Researcher: The target is the protein with UniProt accession Q9LMT1: MLEKESDLTAMEKPNNKHAADSFSSEDLVSPVKKAKKSEEVSGGGEAVAAVGNREAEEDKPSFVSEEKKEFLVEADVAEDKGARHTMEDVWVVLPDASLDFPGTLRCAHFAIYDGHGGRLAAEFAKKHLHLNVLSAGLPRELLDVKVAKKAILEGFRKTDELLLQKSVSGGWQDGATAVCVWILDQKVFVANIGDAKAVLARSSTTNELGNHTEAGNPLKAIVLTREHKAIYPQERSRIQKSGGVISSNGRLQGRLEVSRAFGDRHFKKFGVSATPDIHAFELTERENFMILGCDGLWEVFGPSDAVGFVQKLLKEGLHVSTVSRRLVKEAVKERRCKDNCTAIVIVFKRV

The starting binder is a 125-residue nanobody: QVQLVESGGGLVQAGGSLRLSCAASGFTFSSYAMGWYRQAPGKQRELVAAIYSKGSTRYGDFVKGRFTISRGNAKNTVYLQMNSLSVEDTAVYYCAAEVEVEDSETGFYYTEYYWGQGTQVTVSS

Predicted starting complex, target first:
């Protein structure tokens, strides 16, 4: 037998590093928002974060090395339908995302899926993506950035493959964009398809050293994701090579603005892809928090504006659950976001 | 190179109106939020109005319906119509844009604020 019969774990998949090359600064645009609703409990695979202490036992000789720097990940979500009748946003908050894949590496997972044409694709992605990423070999013992990116890429491919099969049999037309985070030990992986956005709040080392006032310096907003729209050069090229037509309003076949999504089965033959952009970075003292948001949030908040809003509330001592609720309330009630609005705030606290 | 050039300021009597314009170049104008800020002598710069790429608007509390922000994407220009002006509106008015710029070394996008040189608005009693 030349092929393994199991499709679950250790699956050999096509070597594909091309998703990491899809970044382009020339095509920056504001996000387009979609409605979303939370249906599932955030703690469905609720994590007990007991794994975080193992490093202290093995890597801390009492007389030789400085203390290993550790931090806690605290996160929460808030959502609002806005002015829509339906909620098509779906989210995942798993501070311990090990599930049935135990290991010594910390594993946390956070995601927002912004459904369009219904919530079925977003719900499917919530149920399957993380499991498919784990099954594809997301590292649980020894961190390897290339292996992790490969597992995430395969997880997206497999999730979309299964969703499309279900869409044919079920008559689904639904699609969903995604912004996803995995934290493995001290490395953060961000993956996206579509127009949801992840923003990192990062301090400057120089500002901390050069200022003796009691006031803290503003955090810098770093956008970790790039939107995928049919009008962007790389996306446009793929669509046109597949026979897709981008109309004067910038939509594929006159209908679909995003160029990457789960589902959307009728558009896959025209180059709509579920292949994510994937970024990774190391957590240090400088990374304070992240904000994940659907396009509804970013329609009424610029990245720096959102970081400043969250920073102010955290400095007042508010818990992340209150911070996330106030962020969404500001977007919907004060700034009059009319679409579904969902935000996840992920705080990195040093211990 | 991002450039923001304000015009339309000047001297006006209380109760009067002015229309400010800001011509933008060096970036994809229709993709980004634009704003107007103001700074009176001895005071901090404060938001007057913002307009997002899809047309959503936001105003500072002091505006109280007197000002309207708009954008002409074909002309790469953002406008501020100011009505019912009072002496407290006397300030330098600045056009602003928050633009996302890729860091070629990391592939992340840093946000950069760009400001115009400002245009003086003076309201006489």
């Amino acid at each position: 037998m030349l092929e393994k019969e199991s499709d679950l774990t250790a699956m050999e998949k096509p070597n594909n590093k091309h998703a990491a090359d899809s970044f382009s600064s020339e095509d920056l645009v504001s996000p387009v928002k979609k409605a979303k609703k939370s249906e599932e409990v955030s703690g469905g695979g609720e994590a007990v974060a007991a794994v975080g202490n193992r490093e202290a036992e093995e890597d801390k000789p009492s007389f030789v090395s400085e203390e290993k720097k550790e931090f806690l990940v605290e996160a929460d979500v808030a959502e609002d339908k806005g002015a829509r009748h339906t909620m098509e946003d779906v989210w995942v908050v798993l501070p311990d995302a090990s599930l049935d894949f135990p290991g010594t590496l910390r594993c946390a997972h956070f995601a927002i899926y912004d459904g369009h044409g219904g919530r079925l694709a977003a719900e499917f992605a919530k149920k399957h993506l993380h499991l498919n990423v784990l099954s594809a070999g997301l590292p649980r013992e020894l961190l390897d950035v290339k292996v992790a990116k490969k597992a995430i890429l395969e997880g997206f491919r497999k999730t979309d493959e299964l969703l499309l099969q279900k869409s044919v049999s079920g008559g689904w037309q639904d699609g969903a964009t995604a912004v996803c985070v995995w934290i493995l030990d001290q490395k953060v992986f961000v993956a996206n398809i579509g127009d949801a956005k992840a923003v990192l709040a990062r301090s400057s080392t120089t500002n901390e050293l050069g200022n003796h006032t009691e006031a803290g310096n503003p955090l810098k907003a770093i956008v970790l994701t790039r939107e995928h729209k049919a009008i962007y050069p790389q996306e446009r090229s793929r669509i046109q090579k597949s026979g897709g037509v981008i109309s004067s309003n910038g939509r594929l076949q006159g209908r679909l603005e995003v160029s990457r999504a789960f589902g959307d089965r009728h558009f896959k033959k025209f180059g709509v892809s579920a292949t994510p952009d994937i970024h990774a970075f190391e957590l240090t003292e400088r990374e304070n928090f992240m904000i994940l948001g659907c396009d509804g949030l970013w329609e009424v908040f610029g990245p720096s504006d959102a970081v400043g809003f969250v920073q102010k509330l955290l400095k007042e001592g508010l818990h992340v659950s209150t911070v996330s609720r106030r962020l969404v309330k500001e977007a919907v009630k004060e700034r009059r976001c009319k679409d579904n609005c969902t935000a996840i705030v992920i705080v990195f606290k040093r211990v | 190179q991002v450039q923001l050039v304000e015009s339309g300021g000047g001297l006006v009597q209380a109760g009067g109106s002015l229309r400010l314009s800001c011509a933008a170049s060096g970036f994809t104008f229709s993709s980004y939020a634009m704003g107007w800020y103001r700074q009176a002598p001895g005071k901090q710069r404060e938001l007057v109005a913002a307009i997002y790429s899809k047309g959503s608007t936001r105003y500072g509390d002091f505006v109280k319906g007197r000002f309207t922000i708009s954008r002409g994407n074909a002309k790469n220009t953002v406008y501020l119509q100011m009505n019912s002006l009072s002496v407290e509106d006397t300030a330098v008015y600045y056009c602003a844009a928050e633009v996302e710029v890729e860091d070629s070394e990391t592939g992340f996008y840093y946000t950069e604020y760009y400001w115009g040189q400002g245009t003086q608005v003076t309201v006489s009693s």

With each chain numbered sequentially, where do they meet?

Modeller: The binder's CDR2 lies against target E299, V300, F301 and R335. Its CDR3 follows the target strand from K220 to V223 and reaches the helical residues P303 and S304. These structures and all the outcomes are predictions, untested by experiment.

Researcher: What does S31->V/Y52->N/G107->S/Y110->E/T111->L do to the binder?

Modeller: In CDR2, Y52 rests on target E299 to F301 and hydrogen-bonds to the V300 backbone. In CDR3, Y110 lies on target K220 and I222, T111 bonds to A221 and S304, and G107 grazes H279. S31 in CDR1 has no steady partner. The calculation disfavors the variant and cannot place it reliably. Losing aromatic packing and the threonine hydroxyl may be responsible, though no mutation is isolated.

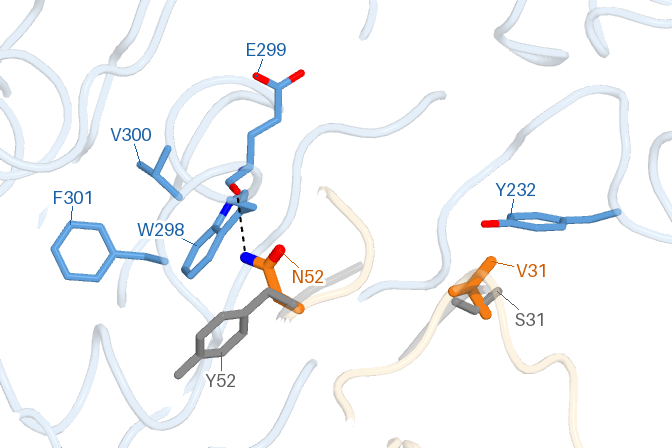
Y52->N and S31->V near target E299, V300 and F301, with the old binder overlaid on the new pose, old side chains gray, new ones orange and target residues blue. Dashes in these pictures mark polar contacts in a single prediction; some don't hold up in repeat predictions, and the text doesn't count them.

Researcher: And F27->S/G35->S?

Modeller: Neither CDR1 residue touches the target consistently. Computed binding goes down, with no dependable pose. The contacts do not explain why.

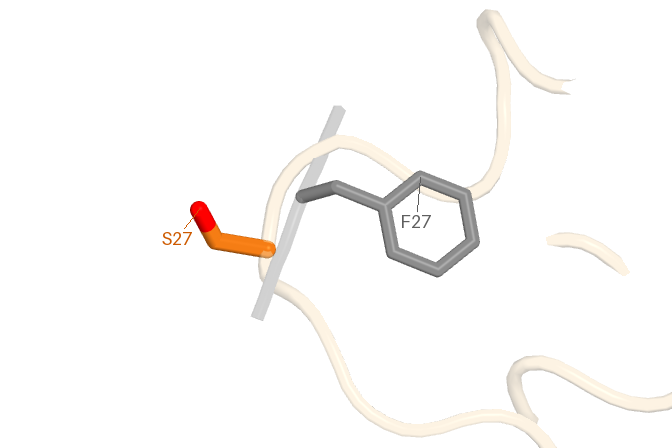
F27->S, with no target residue near enough to draw.

Researcher: What about S31->L/A33->Y/S53->N/K54->I/G107->T?

Modeller: K54 in CDR2 forms a salt bridge with target E257 and leans on E299, while the others make little or no contact. This variant is disfavored, so the starting sequence remains the working design. Its placement is uncertain, perhaps because a charge pair is lost or larger side chains crowd the loops.

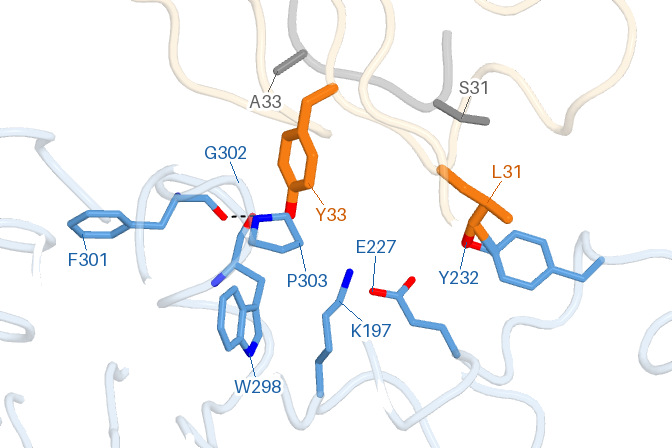
A33->Y and S31->L near target W298, F301 and P303.

Researcher: How does F27->S/T28->I/V101->T/S104->E/T106->R fare?

Modeller: None of these CDR1 and CDR3 residues has a steady target partner. The calculation strongly favors the variant, which becomes the working design. The pose is different, yet the new residues add only a like-charge approach of R106 to target R202. An effect on loop shape is plausible, but no single mutation can be credited.

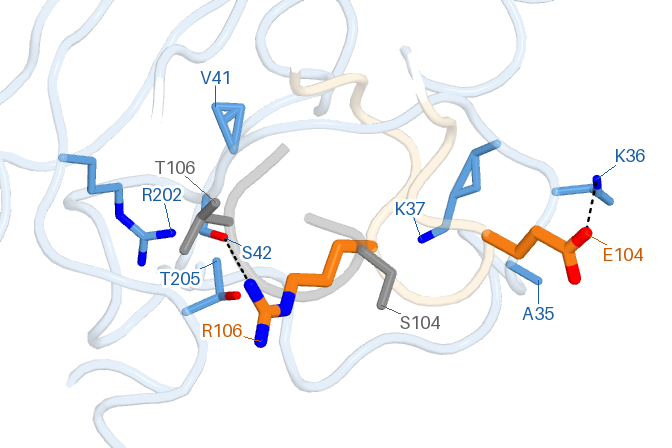
T106->R and S104->E near target K36, K37 and R202, with the old binder overlaid on the new pose.

Researcher: What happens with G107->V?

Modeller: This CDR3 glycine now has no lasting contact. Computed binding goes down. The valine meets target M11 and D27 in a shifted pose, so the added packing may not make up for losing glycine's backbone freedom.

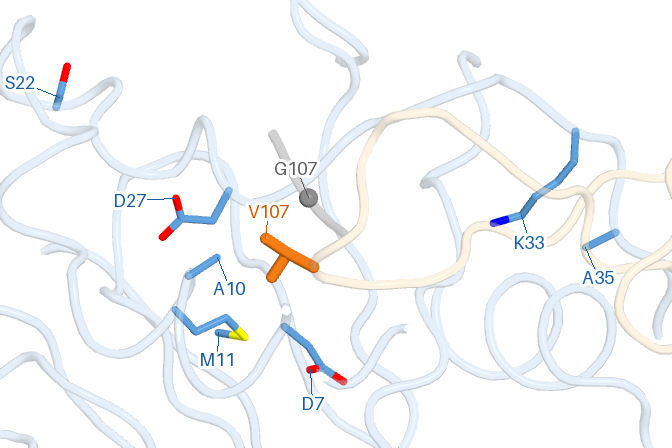
G107->V near target M11 and D27.

Researcher: And R106->Y/Y109->H in CDR3?

Modeller: R106 sits near target R202, while Y109 lies against R226 and pairs backbones with V223. Computed binding is about level, and the working design stays. Y106 finds no steady partner, and H109 only brushes target I222 and V223. New contacts, including a hydrogen bond from binder Y110 to target R202, may offset the losses.

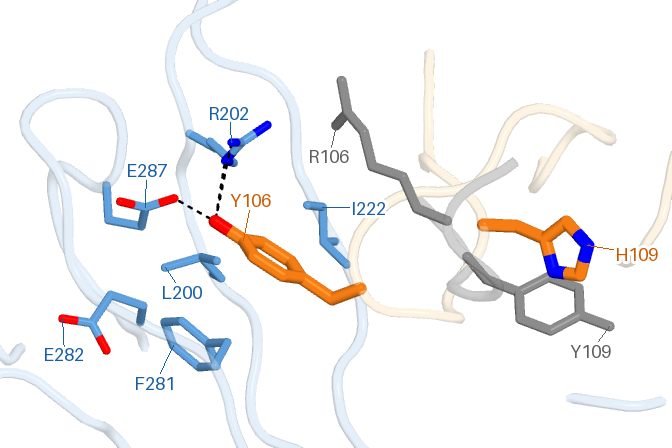
R106->Y and Y109->H near target R202 and I222, with the old binder overlaid on the new pose.

Researcher: What does E104->W do?

Modeller: E104 in CDR3 has no regular target contact. The calculation is essentially indifferent, so the glutamate stays. Tryptophan packs against target K13, P14, R202 and I222, but the pose shifts and binder Y109 loses its backbone bond to V223. The gains and losses may cancel.

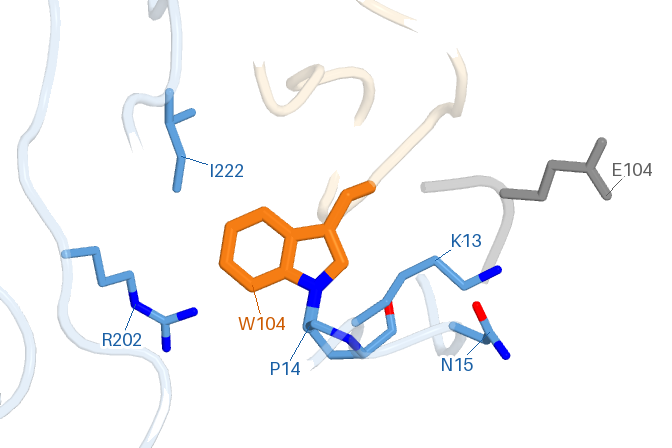
E104->W near target K13, P14, R202 and I222, with the old binder overlaid on the new pose.

Researcher: What about R106->Q?

Modeller: The arginine's only notable neighbour is target R202. Computed binding goes up, and Q106 enters the working design. In a shifted pose, it merely skims target M1 and L2. Relief of charge repulsion may help, although removing that charge with tyrosine, alongside Y109->H, brings no net gain.

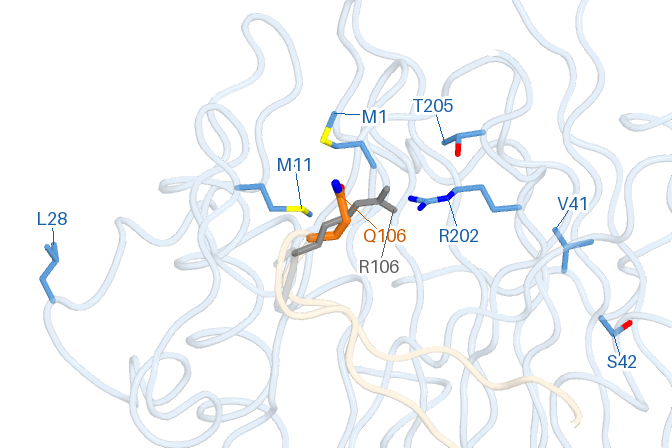
R106->Q near target M1 and R202.

Researcher: And Q106->T/G107->N?

Modeller: Q106 has those faint contacts, and G107 has no steady one. Computed binding hardly moves, so the pair is not adopted. T106 settles against target R202, and N107 grazes H18. Binder D103 gains a salt bridge to target K220, and binder E105 to R202 and R286. Why these bring no gain is unclear from the contacts.

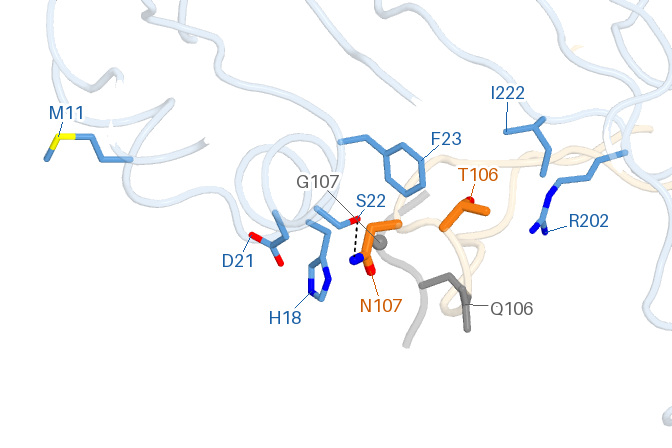
Q106->T and G107->N near target H18, R202 and I222.

Researcher: How does Y32->L/E98->N/E105->W/Y113->H fare?

Modeller: Y32 in CDR1 rests on target P303. In CDR3, E98 lies along target G302 to S304 and hydrogen-bonds to S304, Y113 also touches S304, and E105 has no steady partner. Computed binding drops sharply. The binder sits elsewhere, with N98 and H113 at target L99 and D100, L32 at L2, and W105 at K166. This suggests that the contacts around target P303 and S304 help hold the pose.

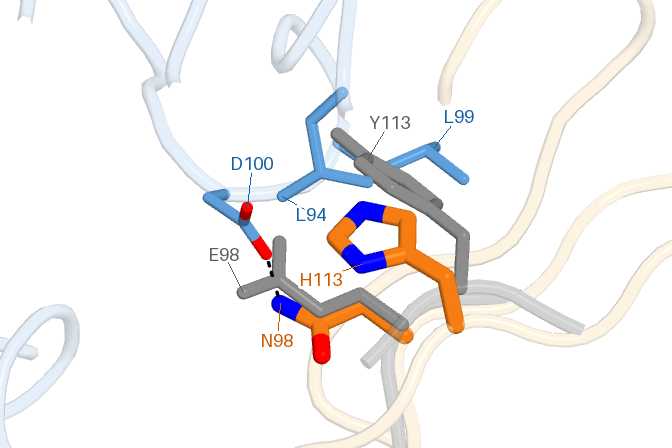
E98->N and Y113->H near target L94, L99 and D100, with the old binder overlaid on the new pose.

Researcher: What about E98->K/Q106->M/G107->Y/F108->S/T111->F?

Modeller: E98 and T111 both hydrogen-bond to target S304, T111 also pairs backbones with A221, and F108 covers R202 and I222. Q106 and G107 make little or no contact. The variant is strongly disfavored by the calculation, and no reliable pose emerges. Reversed charge at 98 and bulk at 111 could disrupt the bonding to S304, while serine at 108 gives up hydrophobic surface.

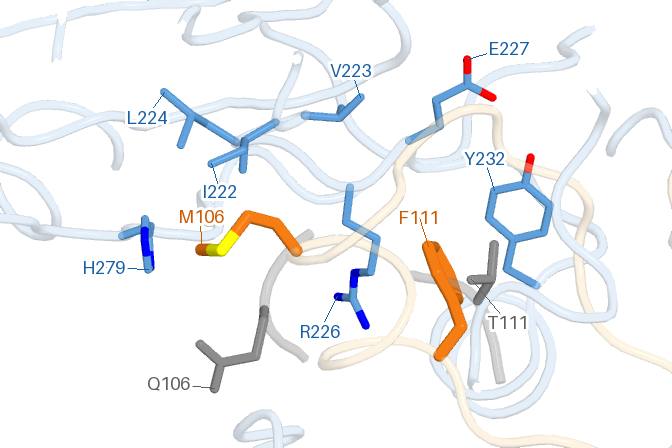
Q106->M and T111->F near target I222, V223 and R226, with the old binder overlaid on the new pose.

Researcher: What happens with F29->S/G60->A/F62->S/Q106->T/G107->N?

Modeller: F29 in CDR1, framework G60 and F62, and G107 lack steady contacts, while Q106 skims target M1 and L2. The calculation favors this set, and it becomes the working design. T106 meets target R202, and the shifted pose pairs binder D103 with K220 and E105 with R202. The other new residues have no steady partners. Since Q106->T/G107->N alone is neutral, the gain seems to need something among the other three mutations, probably acting indirectly.

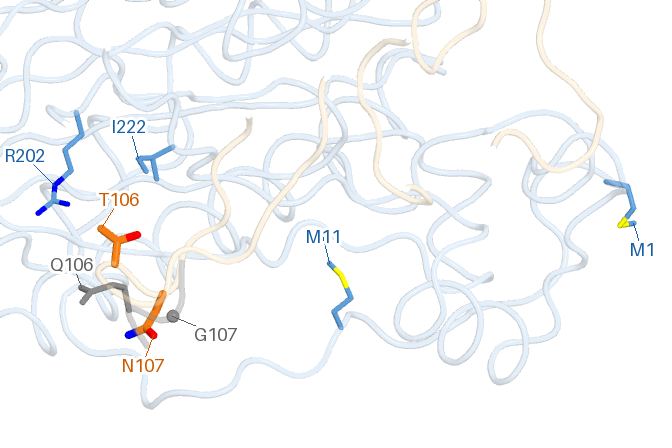
Q106->T and G107->N near target R202 and I222.

Researcher: And Y32->F?

Modeller: Y32 still rests on target P303. Computed binding goes down slightly, so tyrosine stays. Phenylalanine keeps that contact and adds target A19 to D21, but binder Y52 loses its packing against E299 and its bond to V300. The shift in pose may cost a little more than it gains.

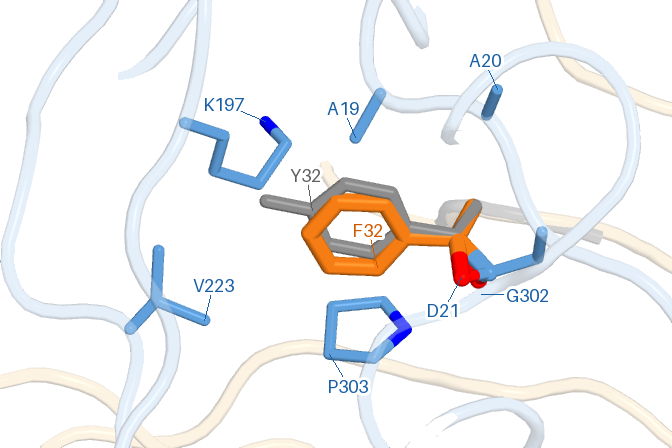
Y32->F near target A19, A20, D21 and P303, with the old binder overlaid on the new pose.

Researcher: What does E98->L/T111->Y do?

Modeller: Both original residues touch target P303 and hydrogen-bond to S304. The calculation strongly disfavors the variant, leaving no trustworthy pose. Leucine's side chain cannot hydrogen-bond and tyrosine is probably too large for the threonine's place, though their effects cannot be separated.

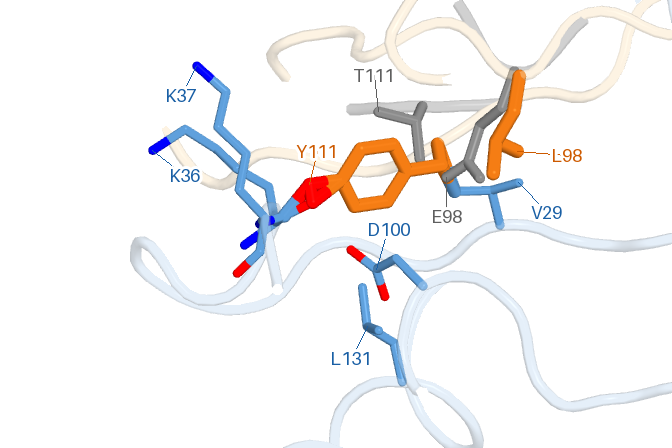
T111->Y and E98->L near target V29, K36 and D100, with the old binder overlaid on the new pose.

Researcher: Which design comes out best overall?

Modeller: The one carrying F27->S/T28->I/F29->S/G60->A/F62->S/V101->T/S104->E/G107->N, with position 106 back at threonine. Its computed binding is far above the start's, and its interface is confidently predicted: QVQLVESGGGLVQAGGSLRLSCAASGSISSSYAMGWYRQAPGKQRELVAAIYSKGSTRYADSVKGRFTISRGNAKNTVYLQMNSLSVEDTAVYYCAAEVETEDEETNFYYTEYYWGQGTQVTVSS

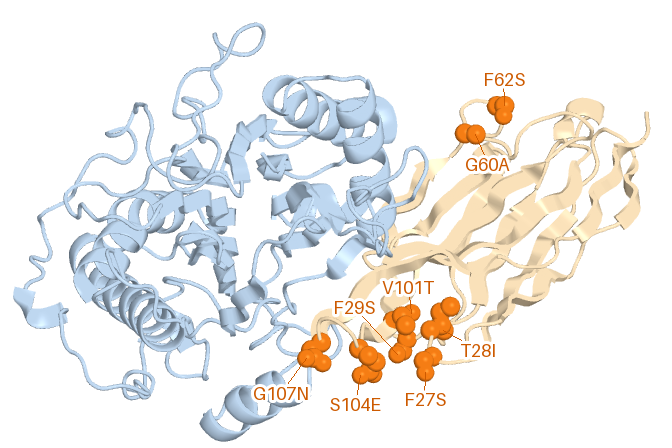
The final complex, with the target pale blue, the binder pale orange and side chains that differ from the start as orange spheres.

Researcher: So what does this target want from a binder?

Modeller: The predictions favor keeping glutamate at binder position 98 and the small, hydroxyl-bearing threonine at 111, both bonded to target S304. Every variant replacing either is disfavored, though neither is changed alone. The preferred interface also uses aromatic rings: Y32 on target P303, Y52 on E299 to F301, and F108 and Y110 around I222. Acidic binder residues E100, D103 and E105 face target R226, K220 and R202, respectively.

At binder position 106, near target R202, the predictions lean toward a neutral polar side chain over arginine. They argue against bulk at 111, a hydrophobic or positive residue at 98, and valine at 107. Extra contacts with the target's N-terminal stretch bring no dependable benefit, whereas some sets of mutations with little direct contact raise computed binding while the central contacts are kept.